Student: How does a small protein grip a surface where greasy and aromatic side chains lie beside a glycine-rich loop offering mostly backbone? That is the problem at this site on a bacterial peptidyl-prolyl cis-trans isomerase.

Target: MAIDPSKHYTATIVTDKGEITLQLFADKAPQTVNNFVFLARQGFYDGVTFHRVIRGFMAQTGDPTGTGAGGPGYTFADEFSPDLKHDGPGVVSMANSGPNTNGSQFFITYAAQPHLDGVHTVFGKVTAGMDVLEKLTPRDPQQNPNAPPGDRIRTIRITEE

Starting minibinder: SLKAALERALEILDGDIKMYEKAKEEGMPVSFRGPVGFTDEEQYEIAKEKRRIVKAALEELSQ

Predicted structure:
């Protein structure tokens, strides 16, 4: 593993609108957190946009193509925990296209989404910067496929303690 | 254009292959993203063959 699951991992998503700070649940979702940290340290998320931002639902990112179909060229298994649910705003969870299809795309909730429990792997929570997340430009590719690119991630910094 | 489409396809294929290779070197339990019914190794080898074919097509267009 690139991480030590016994350590505390924090991610800082740096955008032009400010920073969003995440606590990562390396103890409950070790493979998912390991993948996220691995990709972040490779610079994989640098320049990637929030391509789908739906108020009252979630903000989605992590696709280097910006289309919703991209990823890192591989998939890995779901990591569900009964302790980790989509139970409020600021839940960090993996996007997918069905069981065991996690890649690089993830989302952050604006509100509770309990119908996603047991379907999407929760691997973190926002600890600071919900105000930044709320400033992201709404973008729904299904409604307007020709919308300009979404807000950009400049980089994701990983802090290990 | 055909050239631009092939250049984009090569960029995606090469990126996928390289990121998968790095993940495997790290011992990550990942599967190459490809068609159902093929093993992980088969999908990876198919992707490398596709990359070779796209590179050859680009060379033809530059002659």

Tutor: The starting design lays its first helix against the target's Phe38, Leu39, Gln42 and Tyr74, while the following loop hydrogen-bonds to the target's backbone. All structures and binding changes here are computed, with no measurement to confirm them. Each step alters the template, meaning the best design so far.

Student: The binder's loop residue Arg33 hydrogen-bonds to the backbone of target Ala69 and Gly73 and rests on Thr75. What does lysine in its place do?

Tutor: It is predicted to improve binding, and joins the template. Lysine loses the Ala69 bond, keeps the other contacts and adds packing on target Tyr74. Binder Glu26 also gains a backbone bond to target Met1. Perhaps the slimmer side chain settles more easily against the loop.

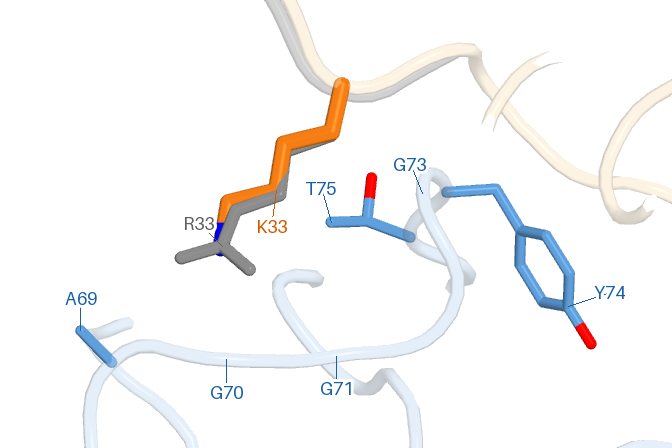
Lysine (orange) in place of Arg33 (gray) near target Ala69, Gly73, Tyr74 and Thr75 (blue). Dashes in these pictures mark polar contacts in a single prediction; the text goes by what most predictions agree on, which may be fewer bonds.

Student: Next door, binder Phe32 only grazes target Gly73 and Tyr74. What about tyrosine there?

Tutor: Predicted affinity is far lower. Tyrosine makes the same faint contact, so the interface does not explain the loss.

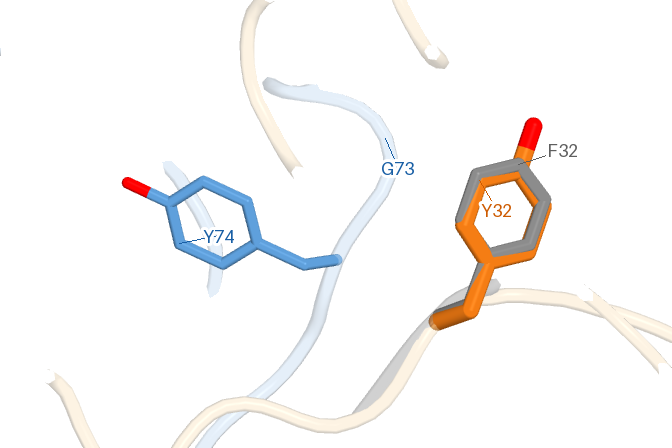
Tyrosine in place of Phe32 beside target Gly73 and Tyr74.

Student: Suppose the loop takes glutamate in place of Met28, which lies against target Asn35 and Phe38, and proline in place of Lys33, the partner of target Gly73.

Tutor: The pair scores far below the template, with no reliable binding pose. Glutamate brings charge to a greasy contact, and proline has no backbone NH to donate. Either could be responsible.

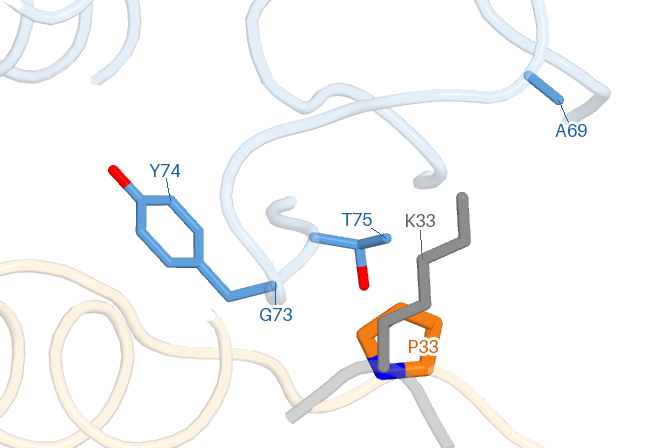
Proline in place of Lys33, designs superimposed, near target Gly73, Tyr74 and Thr75.

Student: On the helix, Lys22 leans on target Phe38 and hydrogen-bonds to Gln42. How does leucine fare there?

Tutor: Predicted binding is about level, so the template stands. Leucine keeps Phe38 but loses the hydrogen bond, and binder Met19 slips off target Leu39. That bond appears dispensable.

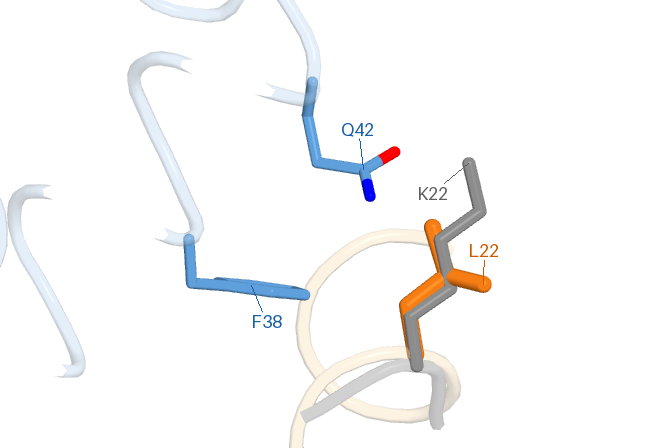
Leucine in place of Lys22 near target Phe38 and Gln42.

Student: What about phenylalanine in place of helix residue Tyr20, which sits against target Tyr74, with leucine in place of the lightly touching Phe32?

Tutor: This is expected to be a much weaker binder. Phe20 hardly reaches Tyr74 and Leu32 stays marginal, though binder Lys33 adds packing on target Gly73. Looser aromatic contact may contribute, but the replacements cannot be separated.

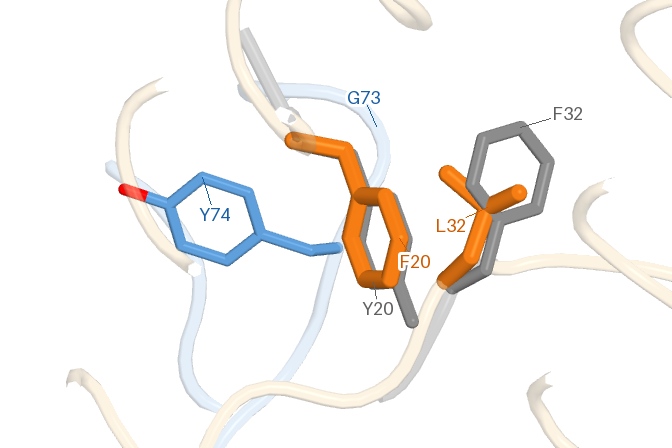
Leucine in place of Phe32 and phenylalanine in place of Tyr20, near target Gly73 and Tyr74.

Student: Now take glycine in place of the loop's Pro29, which touches target Gln31, with isoleucine in place of Phe32.

Tutor: Together they are predicted to diminish binding sharply. Gly29 leaves Gln31 and only brushes target Thr75 and Phe76. Ile32 stays marginal, and Lys33 again packs on Gly73. Glycine may slacken the loop, though isoleucine could also be at fault.

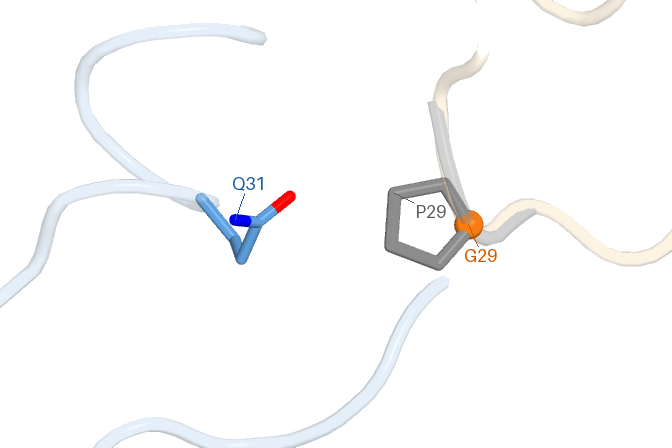
Glycine in place of Pro29 near target Gln31.

Student: In the template, helix residue Met19 spans target Phe38, Leu39, Gln42, Pro72 and Tyr74. What happens with glutamine in its place?

Tutor: It scores below the template. Glutamine keeps Leu39 and Pro72 and hydrogen-bonds to Gln42, but loses both aromatic rings, and the Glu26 bond to target Met1 disappears. A polar amide probably suits this greasy patch less well than methionine.

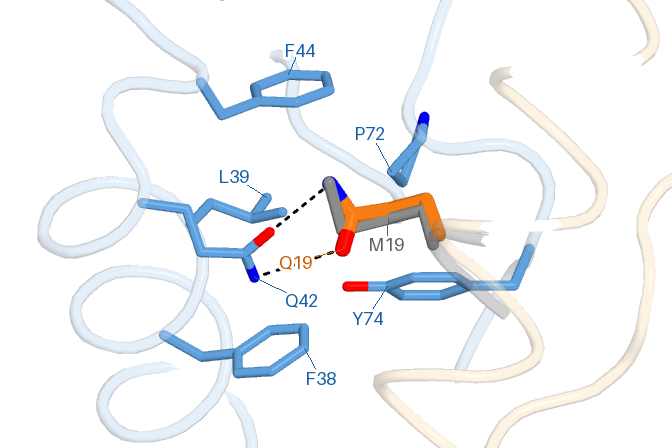
Glutamine in place of Met19 among target Phe38, Leu39, Gln42, Pro72 and Tyr74.

Student: And glutamine in place of Asp16, which rests on target Gly73 a turn earlier in the helix?

Tutor: That is predicted to boost binding and is carried forward. Gln16 keeps Gly73, adds Pro72 and hydrogen-bonds to the backbone of target Gly71, although the Glu26 bond to Met1 is lost. Glutamine is longer and, unlike aspartate, can donate to a backbone carbonyl, which likely helps.

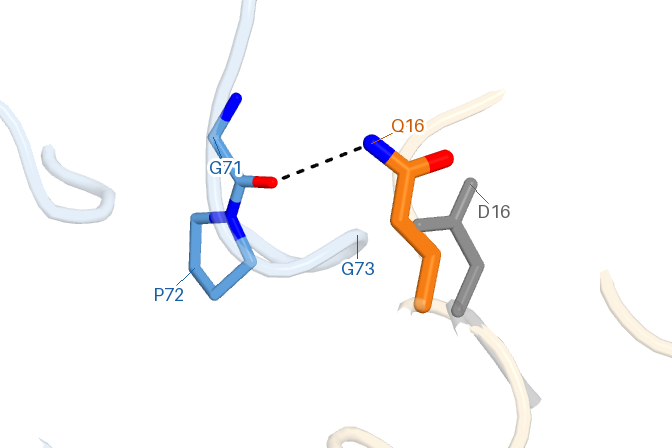
Glutamine in place of Asp16 near target Gly71, Pro72 and Gly73.

Student: What of glutamine in place of Met28, the binder's contact with Asn35 and Phe38?

Tutor: Predicted affinity is much lower, and no dependable pose emerges. Glutamine is uncharged and about as long as methionine, suggesting that nonpolar character matters here.

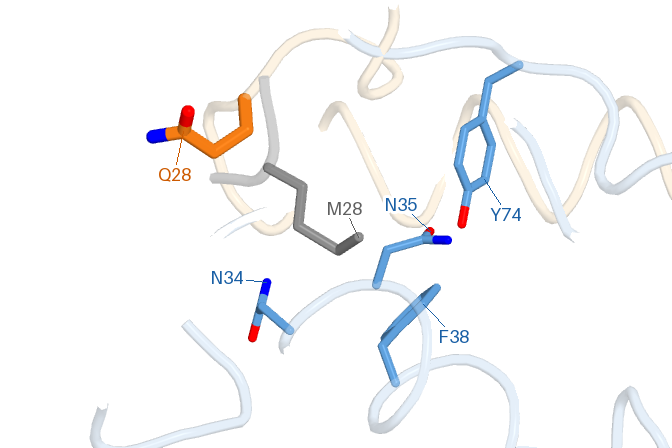
Glutamine in place of Met28, designs superimposed, near target Asn35 and Phe38.

Student: Then alanine in place of Met28?

Tutor: It too scores far below the template, with the pose again uncertain. Alanine is nonpolar but short. Taken together, these steps suggest the position needs both reach and greasiness.

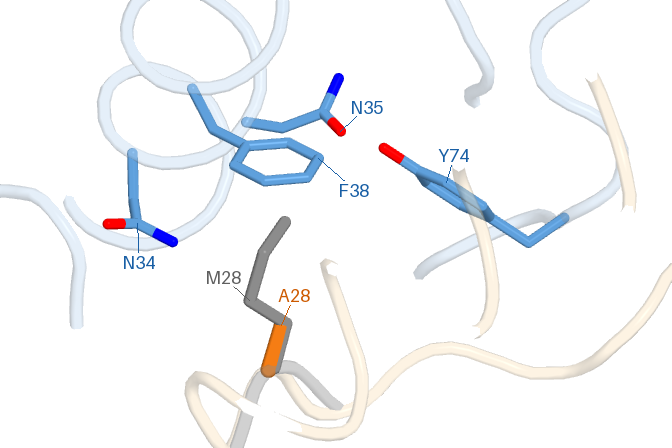
Alanine in place of Met28 near target Asn35 and Phe38.

Student: The binder's Ser31 pairs backbone to backbone with target Thr75. What about arginine in its place, plus methionine in place of the marginal Phe32?

Tutor: The combination is expected to be a stronger binder and becomes the template. Arg31 keeps the backbone bond, Met32 only skims Gly73 and Tyr74, and binder Lys33 loses its Tyr74 contact. Nothing there explains the gain, and neither replacement can be credited alone.

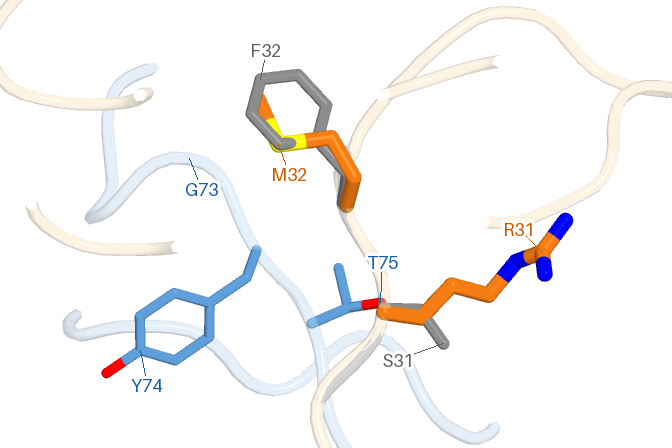
Arginine in place of Ser31 and methionine in place of Phe32, near target Gly73, Tyr74 and Thr75.

Student: Arg31 now holds that backbone bond. How does leucine do in its place?

Tutor: It is predicted to impair binding severely. The binder adopts a different pose, with Leu31 against target Phe57, Met58, Ala95, Phe107, Leu116 and His120, and a backbone hydrogen bond involving His120. A greasy side chain here may draw the loop toward that competing hydrophobic patch.

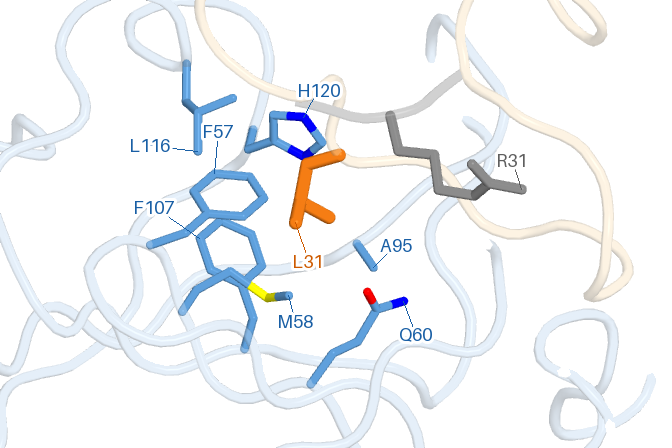
Leucine in place of Arg31, designs superimposed, near target Phe57, Met58, Phe107 and His120.

Student: Consider threonine in place of helix residue Gly15, which has no lasting target contact, with leucine in place of Lys22, the partner of Phe38 and Gln42.

Tutor: Predicted affinity hardly moves, so neither is kept. Binder Thr15 and Met19 reach target Phe44, Ile12 meets target Thr65, and Lys33 regains Tyr74, while Leu22 gives up the Gln42 bond. The added contacts seem to bring no net benefit.

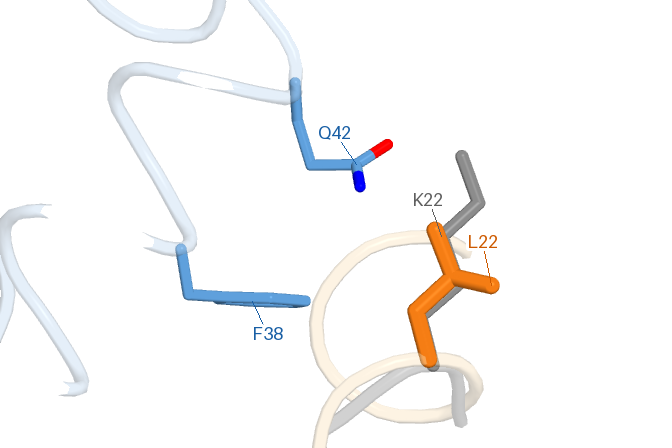
Leucine in place of Lys22 beside target Phe38 and Gln42.

Student: And threonine in place of Gly15 with proline in place of Val36, a loop residue also clear of the target?

Tutor: This scores about even with the template, which stays. Pro36 makes no steady contact. Thr15 and Met19 again reach Phe44, Lys33 regains Tyr74, and binder Arg8 hydrogen-bonds to the backbone of target Pro64. But Met19 leaves Phe38 and Leu39, so gains and losses may cancel.

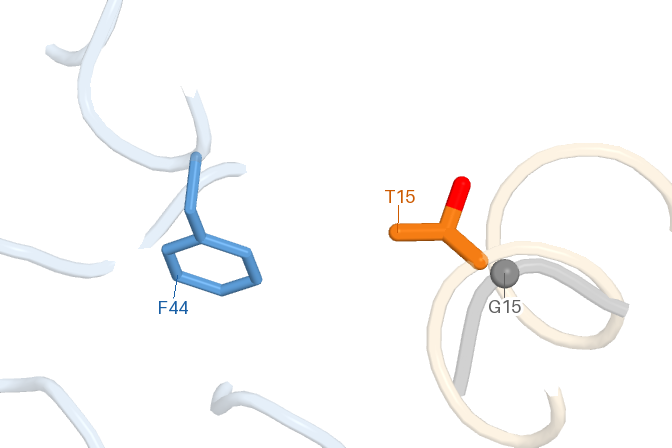
Threonine in place of Gly15 near target Phe44.

Student: What about methionine in place of Arg31, the backbone partner of Thr75?

Tutor: It is expected to be a far weaker binder. The pose changes, putting Met31 on much the same patch as leucine, including target Phe57, Phe107 and His120. This supports the inference that the position should stay polar.

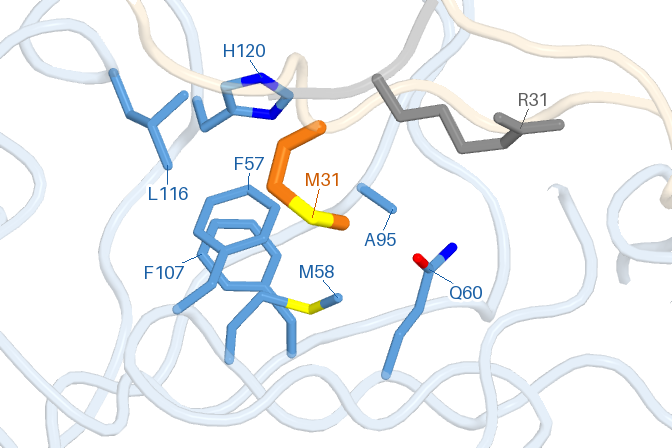
Methionine in place of Arg31, designs superimposed, near target Phe57, Met58, Phe107 and His120.

Student: And leucine in place of Lys22 by itself, on the current template?

Tutor: Predicted binding is essentially unchanged, and lysine stays. Leucine keeps Phe38 and loses the Gln42 bond, while binder Ile12 touches target Thr65. Either side chain can apparently cover the ring.

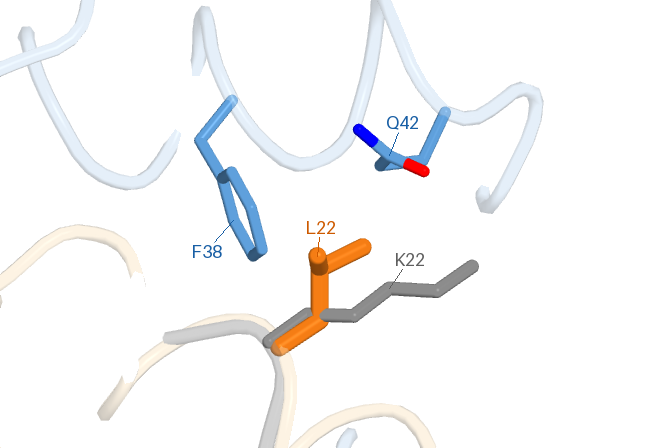
Leucine in place of Lys22 next to target Phe38 and Gln42.

Student: Which design comes out best overall?

Tutor: The one carrying Gln16, Arg31, Met32 and Lys33. Its predicted affinity is far higher than the starting design's, and its interface is modelled with confidence.

Final design: SLKAALERALEILDGQIKMYEKAKEEGMPVRMKGPVGFTDEEQYEIAKEKRRIVKAALEELSQ

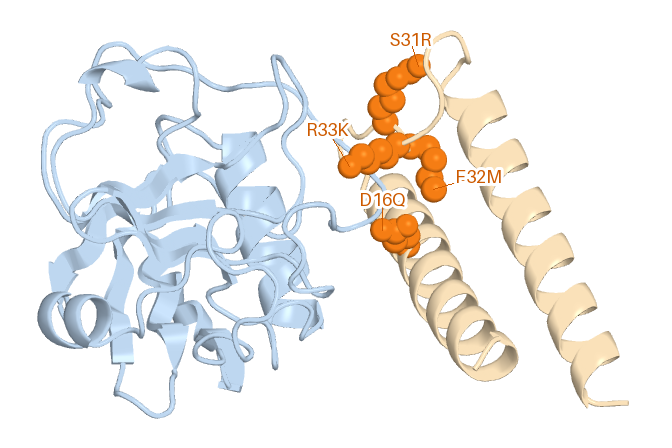
The whole final complex, with the target pale blue, the binder pale orange and side chains that differ from the start as orange spheres.

Student: So what does this target want from a binder?

Tutor: The predictions favor nonpolar cover for target Phe38 and Tyr74, supplied by the binder's Met19, Tyr20, Ala23, Met28 and Val30. Methionine is preferred at 19 and especially 28, while 22 accepts lysine or leucine. Along the target's loop, they favor glutamine at binder position 16 reaching Gly71, and backbone pairing from Arg31 and Lys33 to Thr75 and Gly73. Position 32 is sensitive despite its slight contact, and methionine is supported there only alongside Arg31.

They disfavor glutamine at 19, polar or short side chains at 28, greasy ones at 31 and tyrosine at 32. Replacing Tyr20 or Pro29, or putting proline at 33, also looks risky, though each is seen only in combination.